The binder covers a mixed surface on a bacterial CENP-V/GFA domain-containing protein. Nonpolar side chains from strands and loops make up much of the site, with several acidic residues and an arginine lying among and beside them. All structures and outcomes described here are predicted by a model, and none has been measured in an experiment.

Target sequence: MSQYQGSCFCGTVQFQVSGAPEAMGYCHCDSCRRWSAGPVNAFSLWLPDRLEILSGADQIGEFHLTEQSYRKWCKQCGGHVFTDHPALGLVDVYVANLPDLKFEPAVHVHYQESVLPIRDGLPKMKDVPAEMGGSGETLPE

Starting binder sequence: GKERMKRRLRELLDELEDEVEEVFGEMLRQVPPGLEYVLFMFLAIKVRMAIRRVIRALREEVDRMQ

A model of the two together, with the target as the first chain:
């Protein structure tokens, strides 16, 4: 089973993920953009039991504006590490913190909120698939 | 005895979980890239999460068996 090591920016929080992510993609929603301070959030979604915190668990801060997303960062450096999505049963482990994982995105979600068009040929969901409570509609690149 | 039964039940639940993951993994590898893959991937995640919740509940019941 493959394992990928990761850390926060300063290295205080060390972790690993095992196996493969359930999904990789881009989220263009306003919440992700504002939390990440960037034009888009690149995510990798994992089953929670595939994520292991190796050290620094006591240094992880948590914030949630809604019950949909519990955002976590290292209290020492401010670096973001995870976002738990309880309703999905999955955790976003920021791809930038997994240097050995090849980023292979399959989808853009919440593209109606995008501020940076990305014409990469991938499906552009207006919001999310119907299975996740969205419209299921796509938008042009 | 009961401890042997509990061990066998735990083993069966582990095997079920592994088989579910393998079956969906094989199915996803057969889906062509694009929107079809994305829709199947998210549907599969939702189904697999439901199955895993039941497996977790069953593990807890096995642990409580006397």

The binder is a 66-residue miniprotein that meets the target mainly through its second helix. Each mutant is made from, and compared with, the working design, meaning the best sequence so far.

The first mutant combines M41V and R48T in the second helix, where Met41 rests against the target's Ala23 and Arg48 forms a salt bridge with the target's Glu22. The pair is expected to hurt badly. No reliable binding arrangement emerges. Shortening one side chain and removing the other's charge could each cost an interaction, but their effects cannot be separated here.

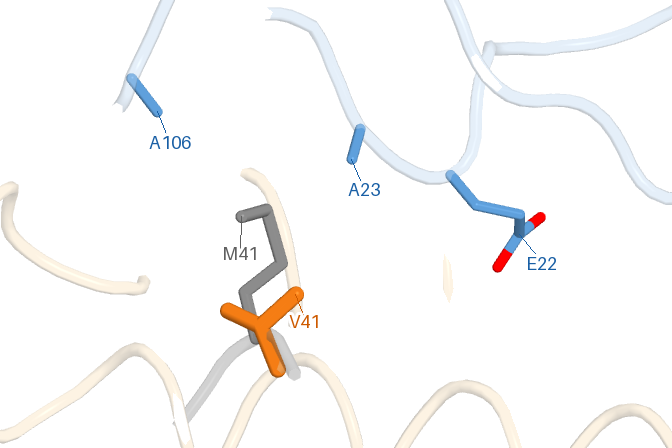
M41V is shown near target Glu22, Ala23 and Ala106, with the old side chain in gray, the new one in orange and target residues in blue. These views use one predicted model apiece and draw its polar contacts as dashes; a bond that most other predictions lack is treated as absent in the text.

M41F changes only the methionine that lies against the target's Ala23. This mutation is expected to reduce affinity sharply. The model cannot place the binder with confidence, which suggests that a rigid ring fits poorly in the space a flexible methionine occupies.

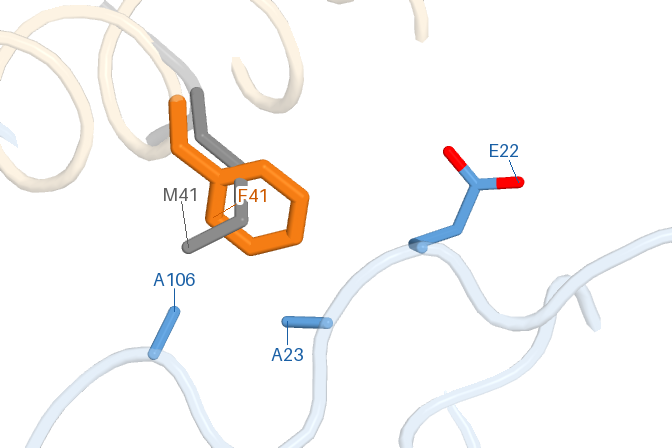
M41F, overlaid on the working design's pose, is shown with target Glu22, Ala23 and Ala106.

In L39E, glutamate replaces a second-helix leucine that only grazes the target's Pro129 and Glu131. The change is expected to help, and it joins the working design. Glu39 makes only marginal contact with target Glu131, so the contacts do not explain the gain. A polar side chain may simply suit this rim position better.

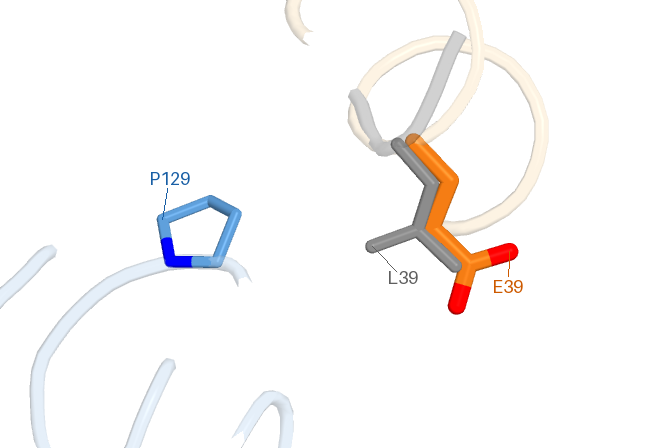
L39E is shown beside target Pro129.

G34M adds a side chain in the binder loop just before the second helix, where Gly34 brushes the target's Pro123. It is expected to hurt severely. The complex no longer has a dependable predicted structure. The loop may need glycine's unusual backbone freedom, or may lack room for a large residue.

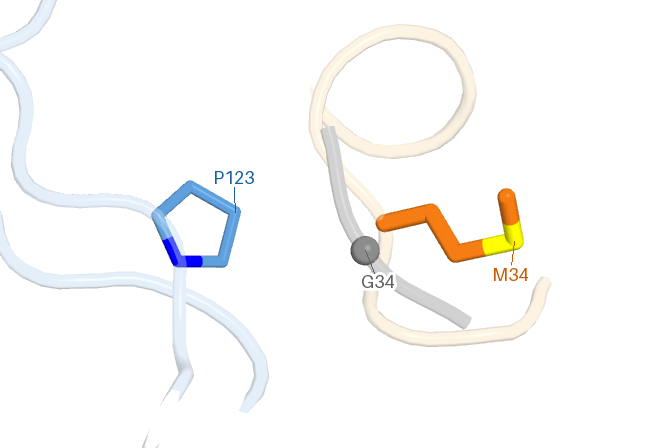
G34M is shown beside target Pro123.

R48E reverses the charge of the binder arginine that pairs with the target's Glu22. The reversal is expected to reduce affinity greatly, and it leaves the binder's placement uncertain. The likely cause is that an attraction between opposite charges becomes a repulsion between carboxylates.

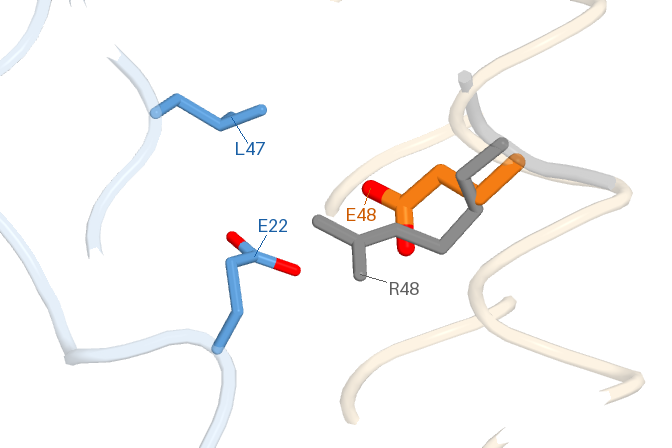
R48E, overlaid on the working design's pose, is shown with target Glu22 and Leu47.

M49V shortens a second-helix residue that sits against the target's Leu47. This mutation is expected to enhance affinity and is carried forward with L39E. Val49 only skims target Leu47, Leu88 and Gly89, but other contacts shift. The binder's Ile45 now reaches target Leu90, and its Arg53 donates a hydrogen bond to the backbone of target Pro86, while its Tyr37 leaves target Ala106. The smaller side chain probably lets this part of the helix settle closer, so that the benefit comes through its neighbors.

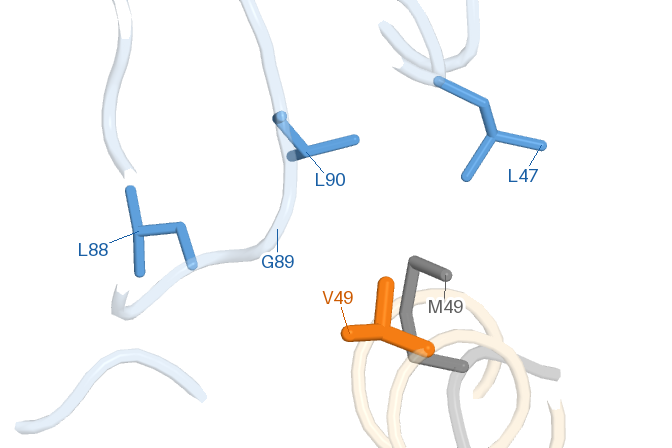
M49V is shown among target Leu47, Leu88, Gly89 and Leu90.

F42Y adds a hydroxyl to the second-helix ring that nestles against the target's Pro129 and Met132. The addition is expected to hurt a great deal. Tyr42 keeps both partners, so the contacts alone give no explanation. One possibility is that the hydroxyl gives up its water in a nonpolar spot without finding a hydrogen bond in return.

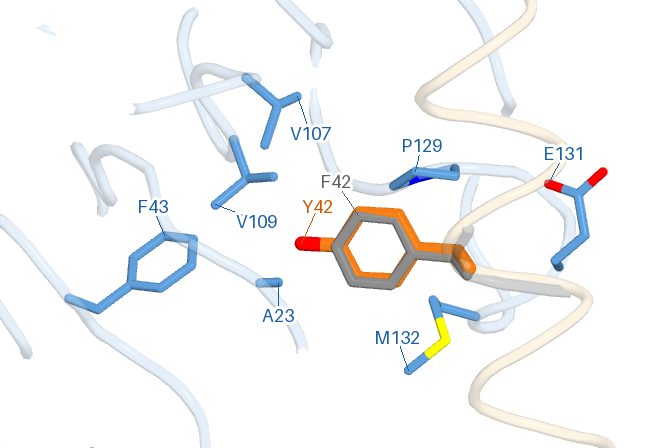
F42Y is shown with nearby target residues including Val107, Pro129, Glu131 and Met132.

The next mutant pairs V38I with I45L in the second helix. Val38 touches the target's Ala106 and Val107, and Ile45 touches the target's Glu22 and Leu90. Together the mutations are expected to reduce affinity. Both new residues keep the same partners. An extra methyl group or a shifted branch may spoil a close fit, although either mutation could be responsible.

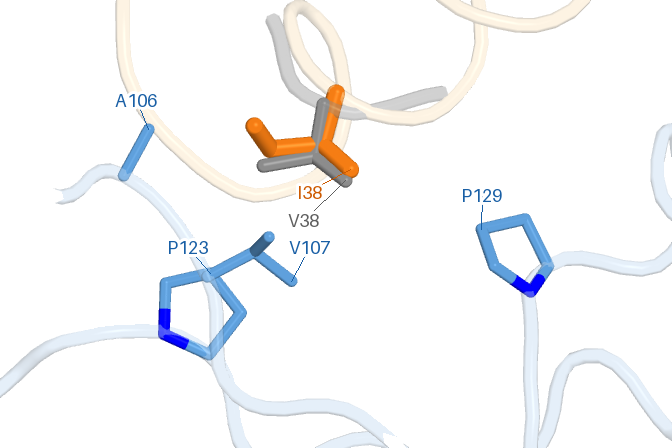
V38I is shown with target Ala106, Val107, Pro123 and Pro129.

L35M alters the start of the second helix, where Leu35 lies on the target's Pro123, Met125 and Thr138. The exchange is expected to hurt. Met35 covers the same residues, so no lost contact accounts for this. Branched leucine may fill the patch better, and it has less flexibility to surrender on binding.

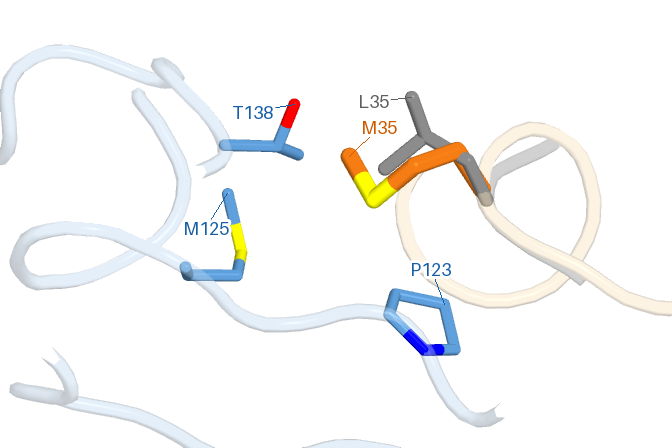
L35M is shown with target Pro123, Met125 and Thr138.

R52P replaces a second-helix arginine that leans on the target's Leu47, forms a salt bridge with its Asp49 and lies near its like-charged Arg50. Proline here is expected to reduce affinity. Pro52 scarcely reaches target Leu47 and Asp49, and the binder's Arg53 loses its hydrogen bond to target Pro86. Elsewhere, binder Glu21 pairs with target Arg50, binder Tyr37 regains target Ala106, and binder Val38 trades Ala106 for target Pro123. Proline lacks the backbone amide hydrogen that a helix uses, so a distorted helix plausibly underlies these shifts.

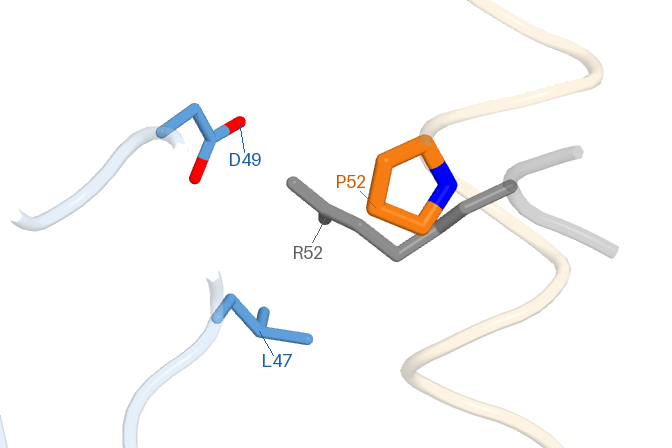
R52P is shown with target Leu47 and Asp49.

L35Y and R53A change opposite ends of the binding helix. Leu35 contacts target Pro123, Met125 and Thr138, while Arg53 bonds to the backbone of target Pro86. This combination is expected to hurt markedly. Tyr35 keeps Met125 and Thr138 and adds a hydrogen bond to the backbone of target Gly136, but loses Pro123, and Ala53 makes no lasting contact. The binder's Phe42 gains target Val107, and its Glu39 approaches the like-charged target Glu131. The new interactions apparently fail to repay the losses, though neither mutation can be singled out.

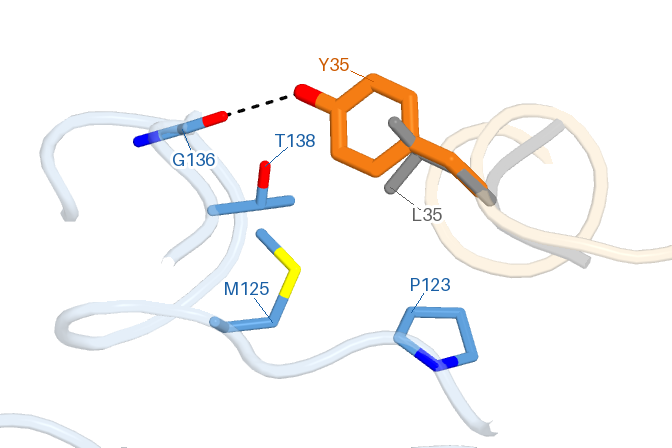
L35Y is shown with target Pro123, Met125, Gly136 and Thr138.

F42I puts a branched aliphatic group in place of the binder ring that meets the target's Pro129 and Met132. It is expected to reduce affinity steeply, and no trustworthy pose results. Taken with F42Y, this suggests that the site favors a side chain that is both flat and wholly nonpolar.

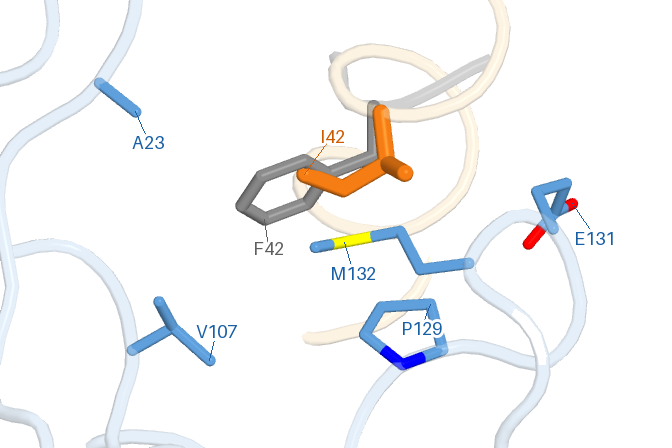
F42I is shown with target Ala23, Val107, Pro129, Glu131 and Met132.

Another mutant joins L35Y to I45F, replacing the leucine on target Pro123, Met125 and Thr138 and the isoleucine on target Glu22 and Leu90. The two rings are expected to hurt greatly. The model finds no convincing way to seat this binder. Added bulk may hold the helix off the surface, but neither mutation is tested alone.

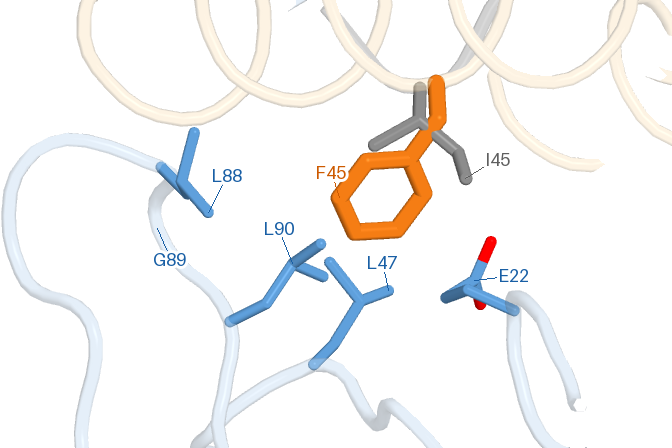
I45F, overlaid on the working design's pose, is shown with target Glu22, Leu47, Leu88, Gly89 and Leu90.

R48K exchanges one positive residue for another at the binder's salt bridge to target Glu22. Lysine is expected to help, and the working design now holds L39E, M49V and R48K. The bridge persists and the binder's Phe42 gains contact with target Val107, although its Glu21 comes close to the like-charged target Glu22. The more compact charged group may preserve the pairing while letting the helix sit better.

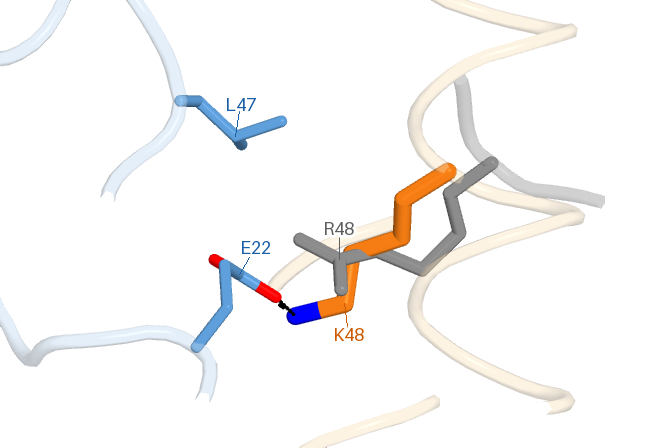
R48K is shown with target Glu22 and Leu47.

R52V removes the binder arginine that touches target Leu47 and bridges to target Asp49, close to target Arg50. The mutation is expected to leave affinity about the same and is not kept. Val52 has only a glancing contact with Leu47, but the binder's Arg56 takes over the bridge to Asp49. That replacement may offset the loss, and it supports the idea that proline's cost at this position comes from the backbone.

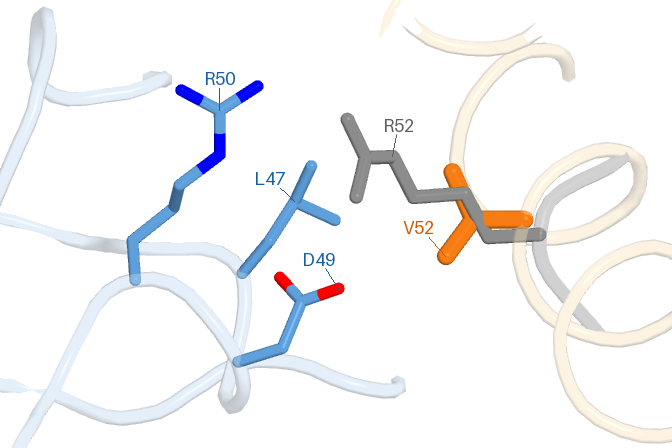
R52V is shown with target Leu47, Asp49 and Arg50.

G34W and R52K together change the loop glycine beside target Pro123 and the arginine on target Leu47 and Asp49. They are expected to reduce affinity drastically. Lys52 retains the arginine's interactions, whereas Trp34 finds no stable partner, and the binder's Leu35 comes away from target Pro123, Met125 and Thr138. Binder Glu21 gains a bridge to target Arg50, and binder Glu39 meets target Pro129 while nearing the like-charged Glu131. Given G34M, the tryptophan is the likelier cause, although this mutant does not isolate it.

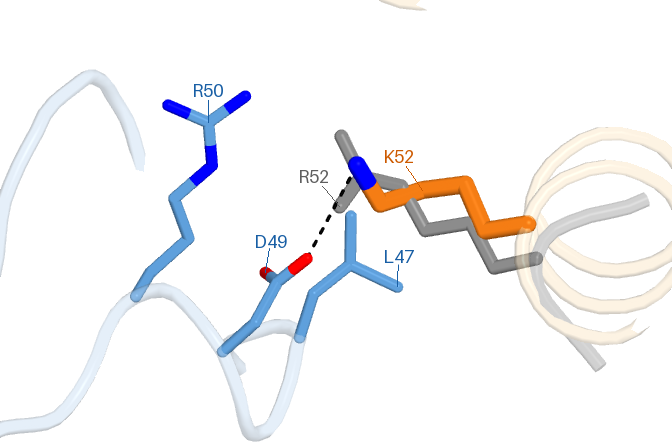
R52K is shown with target Leu47, Asp49 and Arg50.

E17A and E21D lie in the binder's first helix, where each glutamate faces a like charge: Glu17 is near target Asp49, and Glu21 is near target Glu22. The pair is expected to enhance affinity, and both enter the working design. Ala17 only brushes target Asp49 and Arg50. Asp21 remains near Glu22 but forms a salt bridge with target Arg50, as does the binder's Asp18. In the second helix, Lys48 now lies against target Leu47 and Arg52 against target Asp49. Less repulsion and better charge pairing probably contribute, but the share of each mutation is unknown.

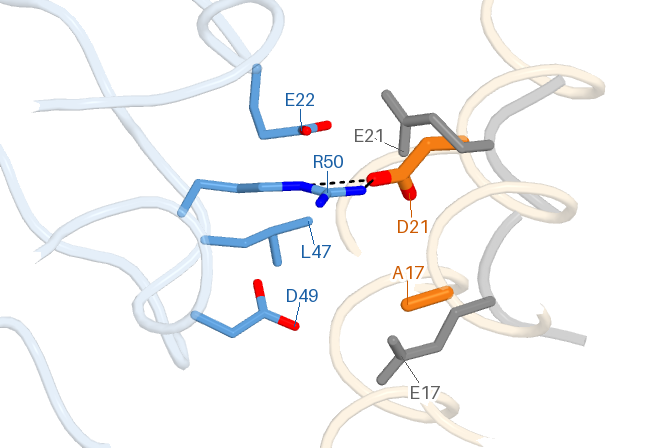
E21D and E17A are shown with target Glu22, Leu47, Asp49 and Arg50.

K48M substitutes a neutral chain of similar length for the binder lysine, which lies along target Glu22 and Leu47 and bridges to Glu22. The substitution is expected to hurt. Met48 touches both residues but cannot form the salt bridge, which implies that the positive charge contributes beyond packing alone.

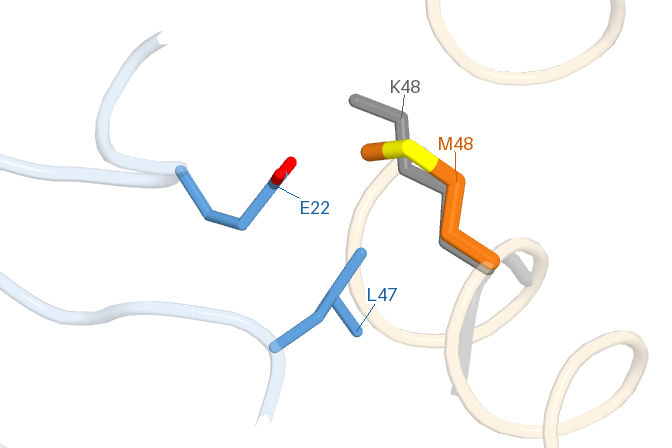
K48M is shown with target Glu22 and Leu47.

The best design overall carries E17A, E21D, L39E, R48K and M49V. It is expected to bind far better than the starting sequence, and its interface is predicted with confidence.

Final binder sequence: GKERMKRRLRELLDELADEVDEVFGEMLRQVPPGLEYVEFMFLAIKVKVAIRRVIRALREEVDRMQ

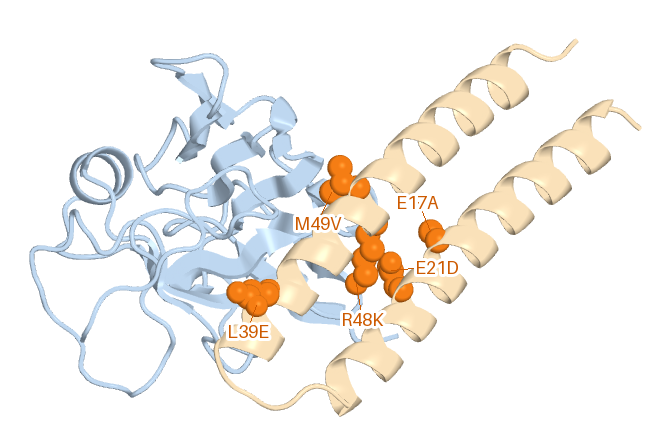
The final complex is shown with the target in pale blue, the binder in pale orange and the side chains that differ from the start as orange spheres.

For this target, the predictions favor a helix with a closely fitted nonpolar face. Binder Leu35 covers target Pro123, Met125 and Thr138, binder Val38 covers target Ala106, Val107 and Pro123, and a flexible Met41 meets target Ala23. An unmodified phenyl ring at position 42 suits target Pro129 and Met132, while Ile45 and a small Val49 lie against target Leu90. Binder Tyr37 and Leu43 add flanking contacts, and Arg53 bonds to the backbone of target Pro86 and Ala87.

Around that face, the predictions favor complementary charge: a positive residue at 48, preferably lysine, for target Glu22, and aspartates at 18 and 21 for target Arg50, alongside a neutral residue at 17. Position 39 does better with glutamate than leucine, and position 52 tolerates valine. The predictions disfavor large residues in place of Gly34, proline at 52, loss of the positive charge at 48, and even conservative reshaping of the nonpolar side chains tested at 35, 38, 41, 42 and 45, though the changes at 38 and 45 are seen only in combination.